# Tuning a helical minibinder against a Sphingobium antitoxin-like protein

An arginine beside a proline, on a loop near the target's N-terminus, was the most distinctive residue of this site, which otherwise lay mostly on helices. The target was the antitoxin Xre/MbcA/ParS-like toxin-binding domain-containing protein from Sphingobium, or possibly one domain of it. All structures and binding outcomes here were predicted by computation, and none came from an experiment.

Target sequence: MARQSGRFSSGPRLSPEQAARQGRISQIVIARLGATAAIDFLNGYDEKLGGRPLELAINSVEGLRAVEERLEDQANA

Starting binder, 83 residues: MSRREARRLRRILKRALREQRREIREEIARERGIPPEEVEEPPSGNEALVDAAPEEQLEELYEALSADNPDFKRRVREKLAQQ

Predicted structure:
Amino acid sequence: MARQSGRFSSGPRLSPEQAARQGRISQIVIARLGATAAIDFLNGYDEKLGGRPLELAINSVEGLRAVEERLEDQANA
Amino acid sequence: MSRREARRLRRILKRALREQRREIREEIARERGIPPEEVEEPPSGNEALVDAAPEEQLEELYEALSADNPDFKRRVREKLAQQ
Repeated sequence: MARQSGRFSSGPRLSPEQAARQGRISQIVIARLGATAAIDFLNGYDEKLGGRPLELAINSVEGLRAVEERLEDQANA
Repeated sequence: MSRREARRLRRILKRALREQRREIREEIARERGIPPEEVEEPPSGNEALVDAAPEEQLEELYEALSADNPDFKRRVREKLAQQ
């Protein structure tokens, strides 16, 4: 079994990998959408993703990839 | 919130983020057995977001970053209480 990432939902701080993903996605979204839209996107619920983009990116590499792909889809639509 | 309050909140958010990045870099250094200055700096995207955020969005940004990062929330609350 893979280790459970959420022993406690309020852990004291993000792991190095989680923090890197948080910083990375914020950087990408600002570059694509600008600061105002980035905040709304990162903190909002996205139905195609099934959650908050910031949370998804923090929780897993797969989540980060999904958010990046979602941004690409918006740019190409 | 007033312009003065917004500037204070922006400073506090940035300080909390810089502290987290510094501590994460130090944690990586300990894991690798090398000096922290040899560790690649973590991405600074959240600091950039705080810098660029309009004053009227700073509270929303604080909430967004806090929702998934209890340590960040704690650091900000401590700094707000220190004045």

The binder's helix 1 lay against that arginine, R13, and the target's nearby P16. Helix 2 met target Q22, S26 and I30, helix 3 ran from target T36 and I39 to R52, and helix 4 began beside target P12. Each variant was made from the best design so far, called the template, and compared with it.

## I28M

Binder I28, in helix 1, rested on target P16. Methionine there was predicted to be harmless but no better, and was not kept. It touched the same proline, suggesting that either hydrophobic side chain could cover the ring.

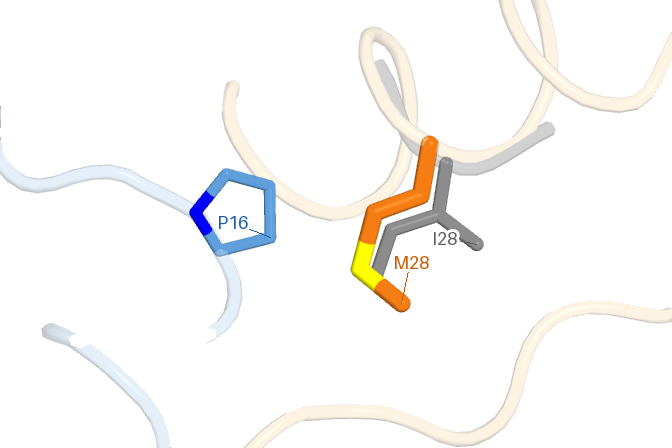
I28M beside target P16, with the old side chain gray, the new one orange and the target blue. The close-ups each come from a single predicted structure, whose polar contacts are dashed; the discussion ignores those that don't recur across predictions.

## A52L

In helix 2, binder A52 only grazed target A35. With leucine the modelled interface improved, and this variant became the template. The longer side chain packed against A35, probably burying nonpolar surface that alanine had left exposed. Elsewhere, binder P43 gained contact with target R24, and binder Q57 lost a hydrogen bond to target T36.

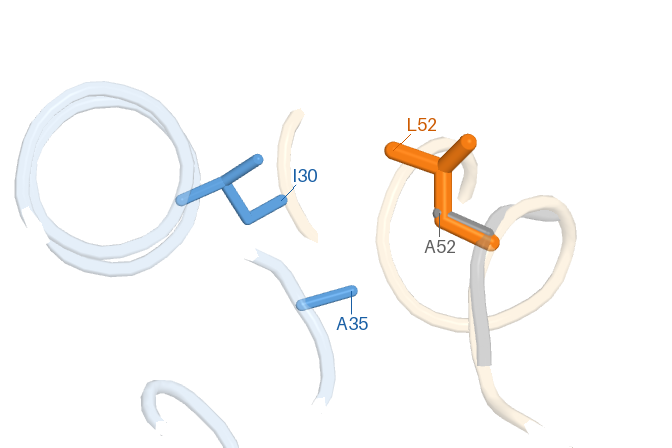
A52L with target I30 and A35.

## D71N

Binder D71, in helix 4, lay against target R13 and made a main-chain hydrogen bond with the backbone of target P12. Asparagine came out far behind in the prediction. It still touched R13, but the hydrogen bond was gone. Since the two side chains are similar in shape, the negative charge may have helped seat this segment beside the arginine.

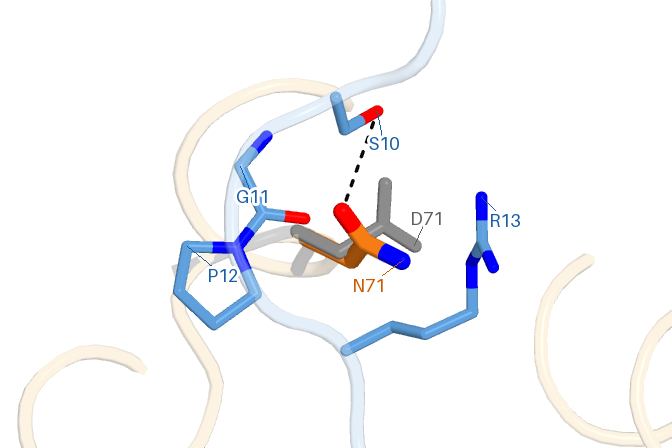
D71N with target S10, G11, P12 and R13.

## I28S+D68Q

Binder I28 covered target P16, while D68 in helix 3 formed a salt bridge with target R52 and touched E55 and I58. The modelled interface deteriorated sharply. Serine hardly reached P16, and glutamine kept the packing but lost the salt bridge. Binder A64 also lost its backbone hydrogen bond to target R52. Removing an acid from beside E55 evidently did not compensate, though either mutation could have caused the decline.

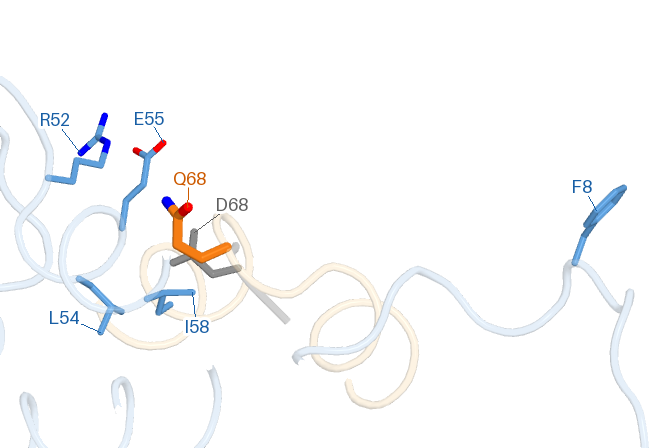
D68Q with target R52, L54, E55 and I58.

## N46M

Binder N46, in helix 2, hydrogen-bonded to target Q22 and S26. Methionine was predicted to be helpful and was carried forward. It gave up those bonds, packed against both residues and reached target L54. The added nonpolar contact plausibly outweighed hydrogen bonds that had to compete with water.

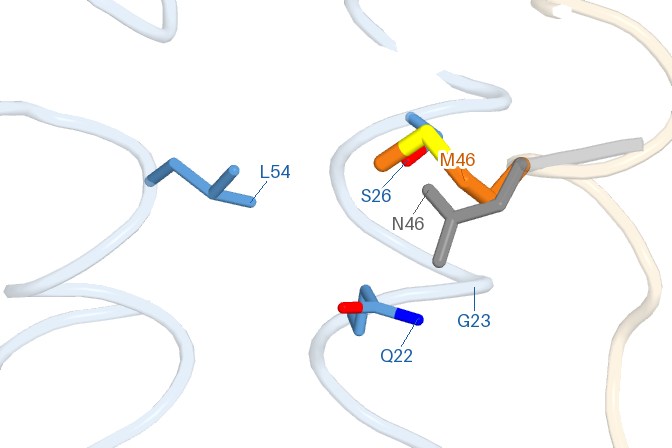
N46M among target Q22, G23, S26 and L54.

## E60S

In helix 3, binder E60 leaned on target I39, with its carboxylate close to that of target D40. The serine variant came out behind in the prediction. Serine only brushed I39 and N43, so the packing supplied by glutamate's methylenes was probably worth more than relief from charge repulsion.

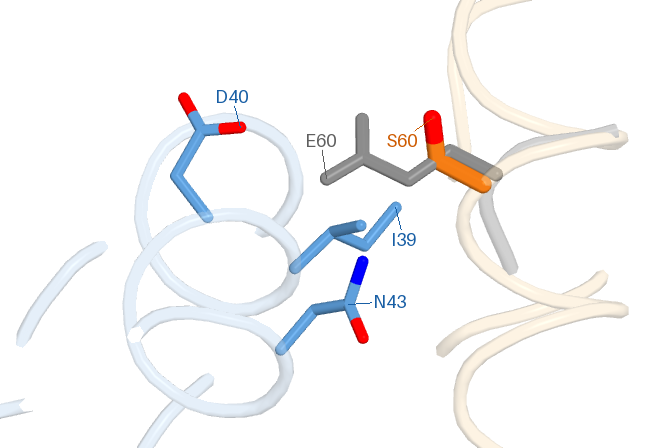
E60S with target I39, D40 and N43.

## M46T+L61I

Binder M46 touched target Q22, S26 and L54, and L61 in helix 3 sat on target I39. Together the mutations improved the modelled interface, and both entered the template. Threonine retained only the Q22 contact, while isoleucine stayed on I39. Binder L49 shifted from target A35 and I39 to L42, and binder Q57 lost its hydrogen bond to target D40. The two beta-branched residues may have let the helices settle more favorably, but neither was tested alone.

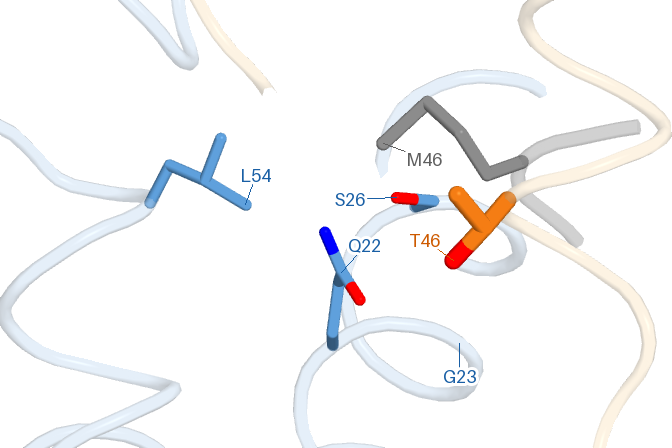
M46T with target Q22, G23, S26 and L54.

## P42L+D71I

Binder P42, in a loop, had no consistent target partner, whereas D71 engaged target P12 and R13. The pair was predicted to be harmful. Leucine skimmed target P16, A19 and A20. Isoleucine preserved the backbone hydrogen bond and lay against P12 and R13, while binder D68 lost its packing with target E55. As with D71N, the missing charge may have mattered, although removing proline could also have loosened the binder's loop.

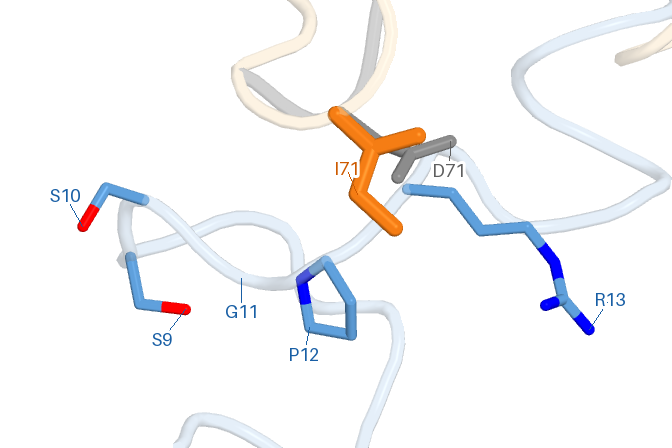
D71I beside target residues S9 to R13.

## Q20M+A48S

Both binder residues were peripheral: Q20 in helix 1 just reached target R13, and A48 in helix 2 just reached target I30. The prediction was essentially unchanged, and the template stood. Methionine found no lasting contact and serine remained at the edge of I30, so there was apparently little to gain or lose.

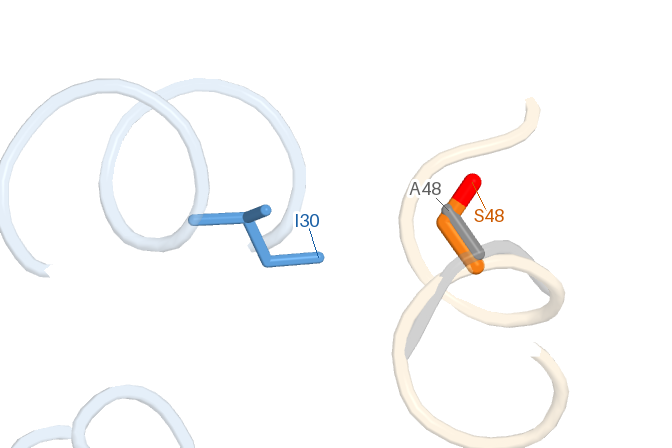
A48S beside target I30.

## A48I+I61H

Binder A48 lay at the fringe of target I30, and binder I61 pressed against target I39. This variant fell far behind in the prediction. It could not be placed reliably on the target, leaving no new contacts to interpret. Isoleucine may have crowded I30, or the polar histidine ring may have suited I39 poorly.

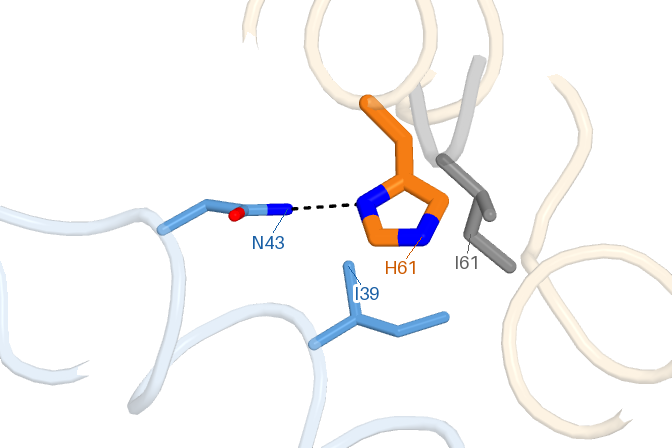
I61H with target I39 and N43.

## T46L

Binder T46 rested against target Q22. Leucine was predicted to be very harmful, and no dependable binding geometry emerged. Size or hydrophobicity alone was an unlikely cause, since methionine had worked in an earlier template. Leucine's bulky fork may have fitted badly in the design carrying L61I, but there were no contacts to confirm this.

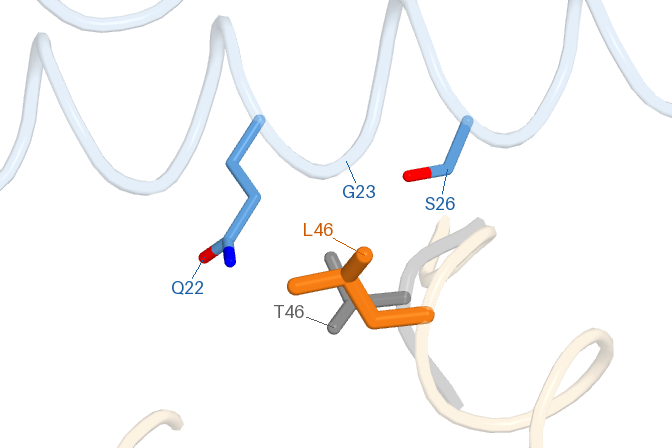
T46L laid onto the template's pose, with target Q22, G23 and S26.

## L52I

Binder L52 covered target A35. With isoleucine the modelled interface deteriorated, even though the new side chain touched both A35 and target I30. The contacts did not explain the loss; branching next to the backbone may have been less comfortable in this helix.

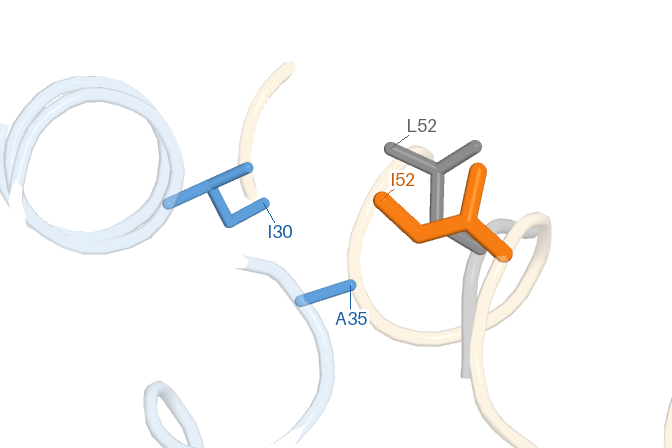
L52I with target I30 and A35.

## E27I+L49D

Binder E27, in helix 1, formed a salt bridge with target R13 and touched P16, while L49 in helix 2 nestled against target I30 and L42. The variant came out far behind in the prediction, with its placement uncertain. Removing an ion pair and pushing a carboxylate into a hydrophobic patch were both likely to be costly, and their effects could not be separated.

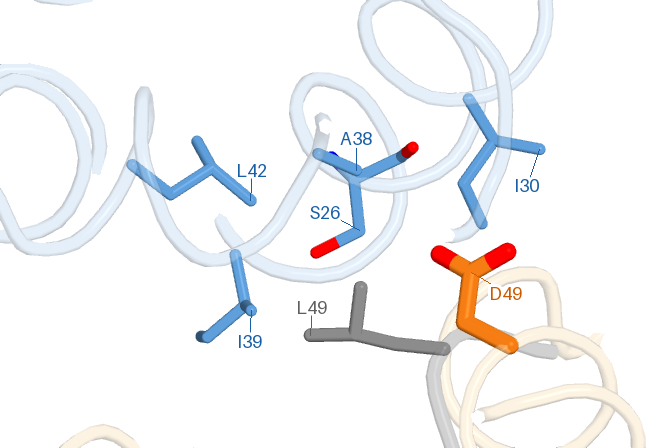
L49D laid onto the template's pose, with target I30, A38, I39 and L42.

## P70I

At the start of helix 4, binder P70 lay against target P12. Isoleucine made no appreciable difference to the prediction and was not adopted. It scarcely met P12, suggesting that close packing between the prolines was dispensable.

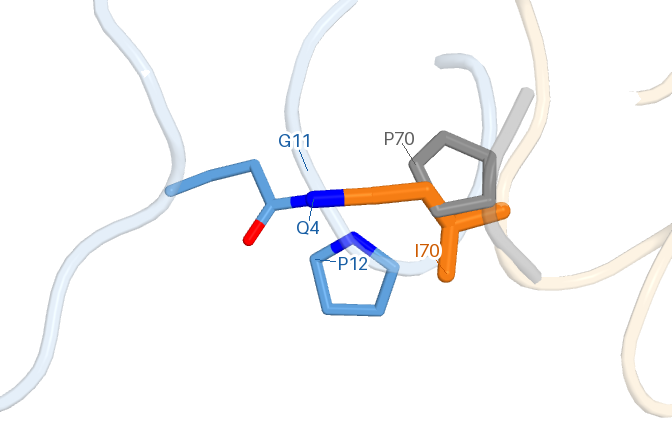
P70I with target Q4, G11 and P12.

## R75A

Binder R75, in helix 4, had no persistent target contact in the template. Alanine was predicted to be harmful. It made no contact either, so the interface offered no explanation, though the arginine may have supported the binder's own fold.

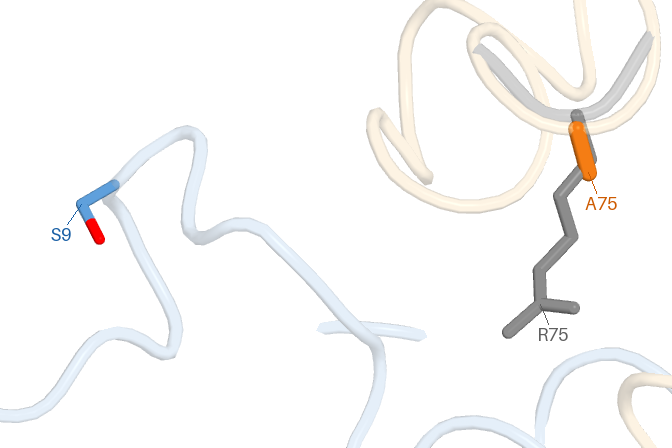
R75A with target S9.

## E27R+R74D

Binder E27 paired with target R13 and touched P16, whereas R74 in helix 4 had no regular target partner. The modelled interface deteriorated greatly. The new arginine still met P16 but put positive charge beside R13, and the aspartate hydrogen-bonded to the backbone of target G11. Turning attraction into repulsion was the likeliest cause, although R74D may have contributed.

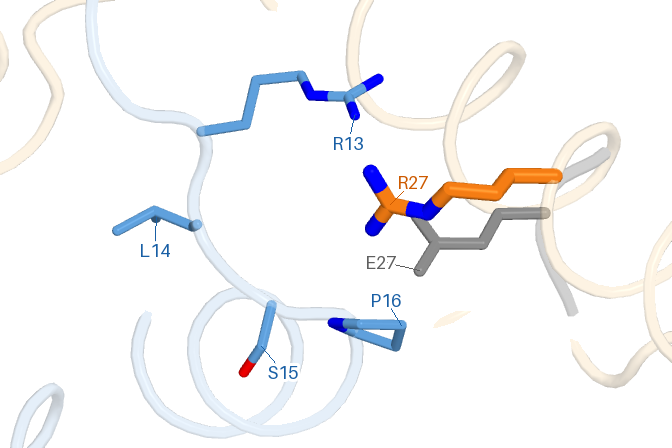
E27R with target R13, L14, S15 and P16.

## A64M+R75H

Binder A64, in helix 3, sat against target N43, while binder R75 had no stable hold on the target. This pair came out behind in the prediction. Methionine kept N43, reached target L54 and made a backbone hydrogen bond to target R52, and histidine found no partner. However, binder T46 lost target Q22 and binder L49 lost target L42. The extra bulk may have displaced helix 2, but replacing R75 had already been unfavorable by itself.

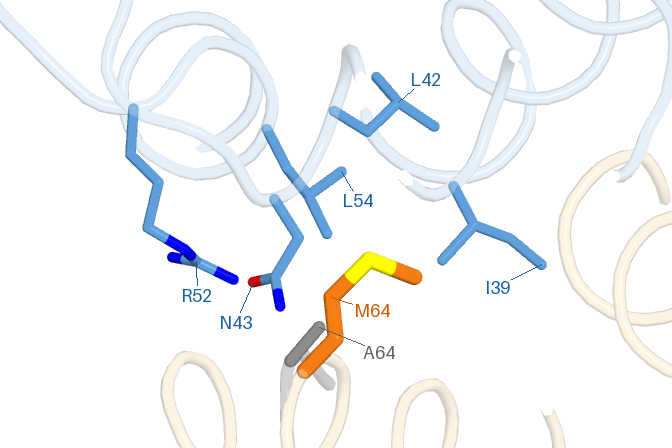
A64M among target I39, L42, N43, R52 and L54.

## E27D

Binder E27 supplied both a salt bridge to target R13 and packing against P16. Shortening it to aspartate was predicted to be harmless, with no gain, so the template kept glutamate. The salt bridge survived while the P16 contact disappeared, suggesting that charge mattered more here than length.

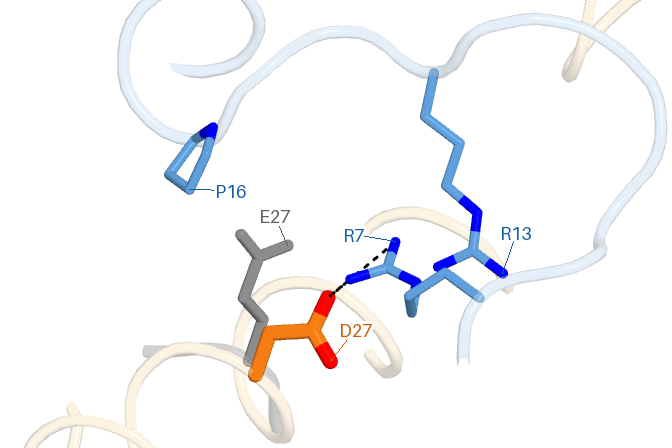
E27D with target R7, R13 and P16.

## The final design and the target's preferences

The best design carried N46T+A52L+L61I. It came out far ahead of the starting binder in the prediction, with a confidently modelled interface.

Final sequence: MSRREARRLRRILKRALREQRREIREEIARERGIPPEEVEEPPSGTEALVDLAPEEQLEEIYEALSADNPDFKRRVREKLAQQ

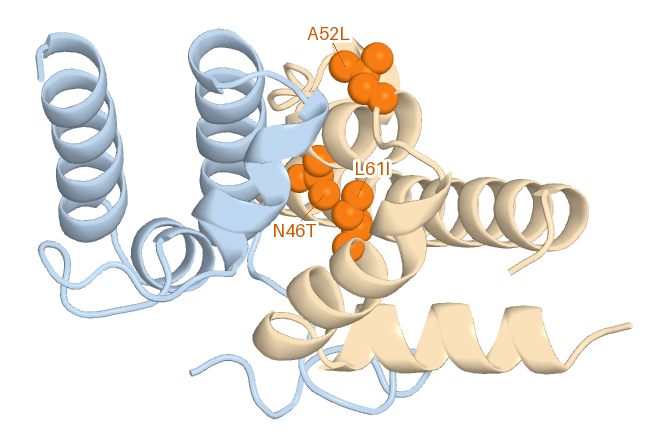
The final complex, with the target pale blue, the binder pale orange and the side chains changed by N46T+A52L+L61I as orange spheres.

The predictions favored aliphatic side chains over the target's I30, A35, I39 and L42: leucine at binder positions 49 and 52, and isoleucine at 61. Binder E60 added packing on I39, Q57 hydrogen-bonded to the backbone of target T36, and the small A64 met target N43. Facing target Q22, binder position 46 did best as threonine, introduced together with L61I. Methionine had also helped there, whereas leucine was strongly disfavored.

Around this patch, the predictions favored acids opposite the target's arginines: glutamate or aspartate at binder position 27 and aspartate at 71 for R13, and probably aspartate at 68 for R52. Target P16 was covered by binder I24 and I28, with methionine about as good at 28.

The single mutations argued against neutralizing binder D71, trimming E60 to serine, putting isoleucine at 52 or removing R75. Less directly, the paired mutations argued against positive charge at binder position 27 and charged or polar residues at 49 and 61. Extra contacts alone did not ensure better predicted binding, which seemed to depend on nonpolar side chains of suitable shape flanked by complementary charges.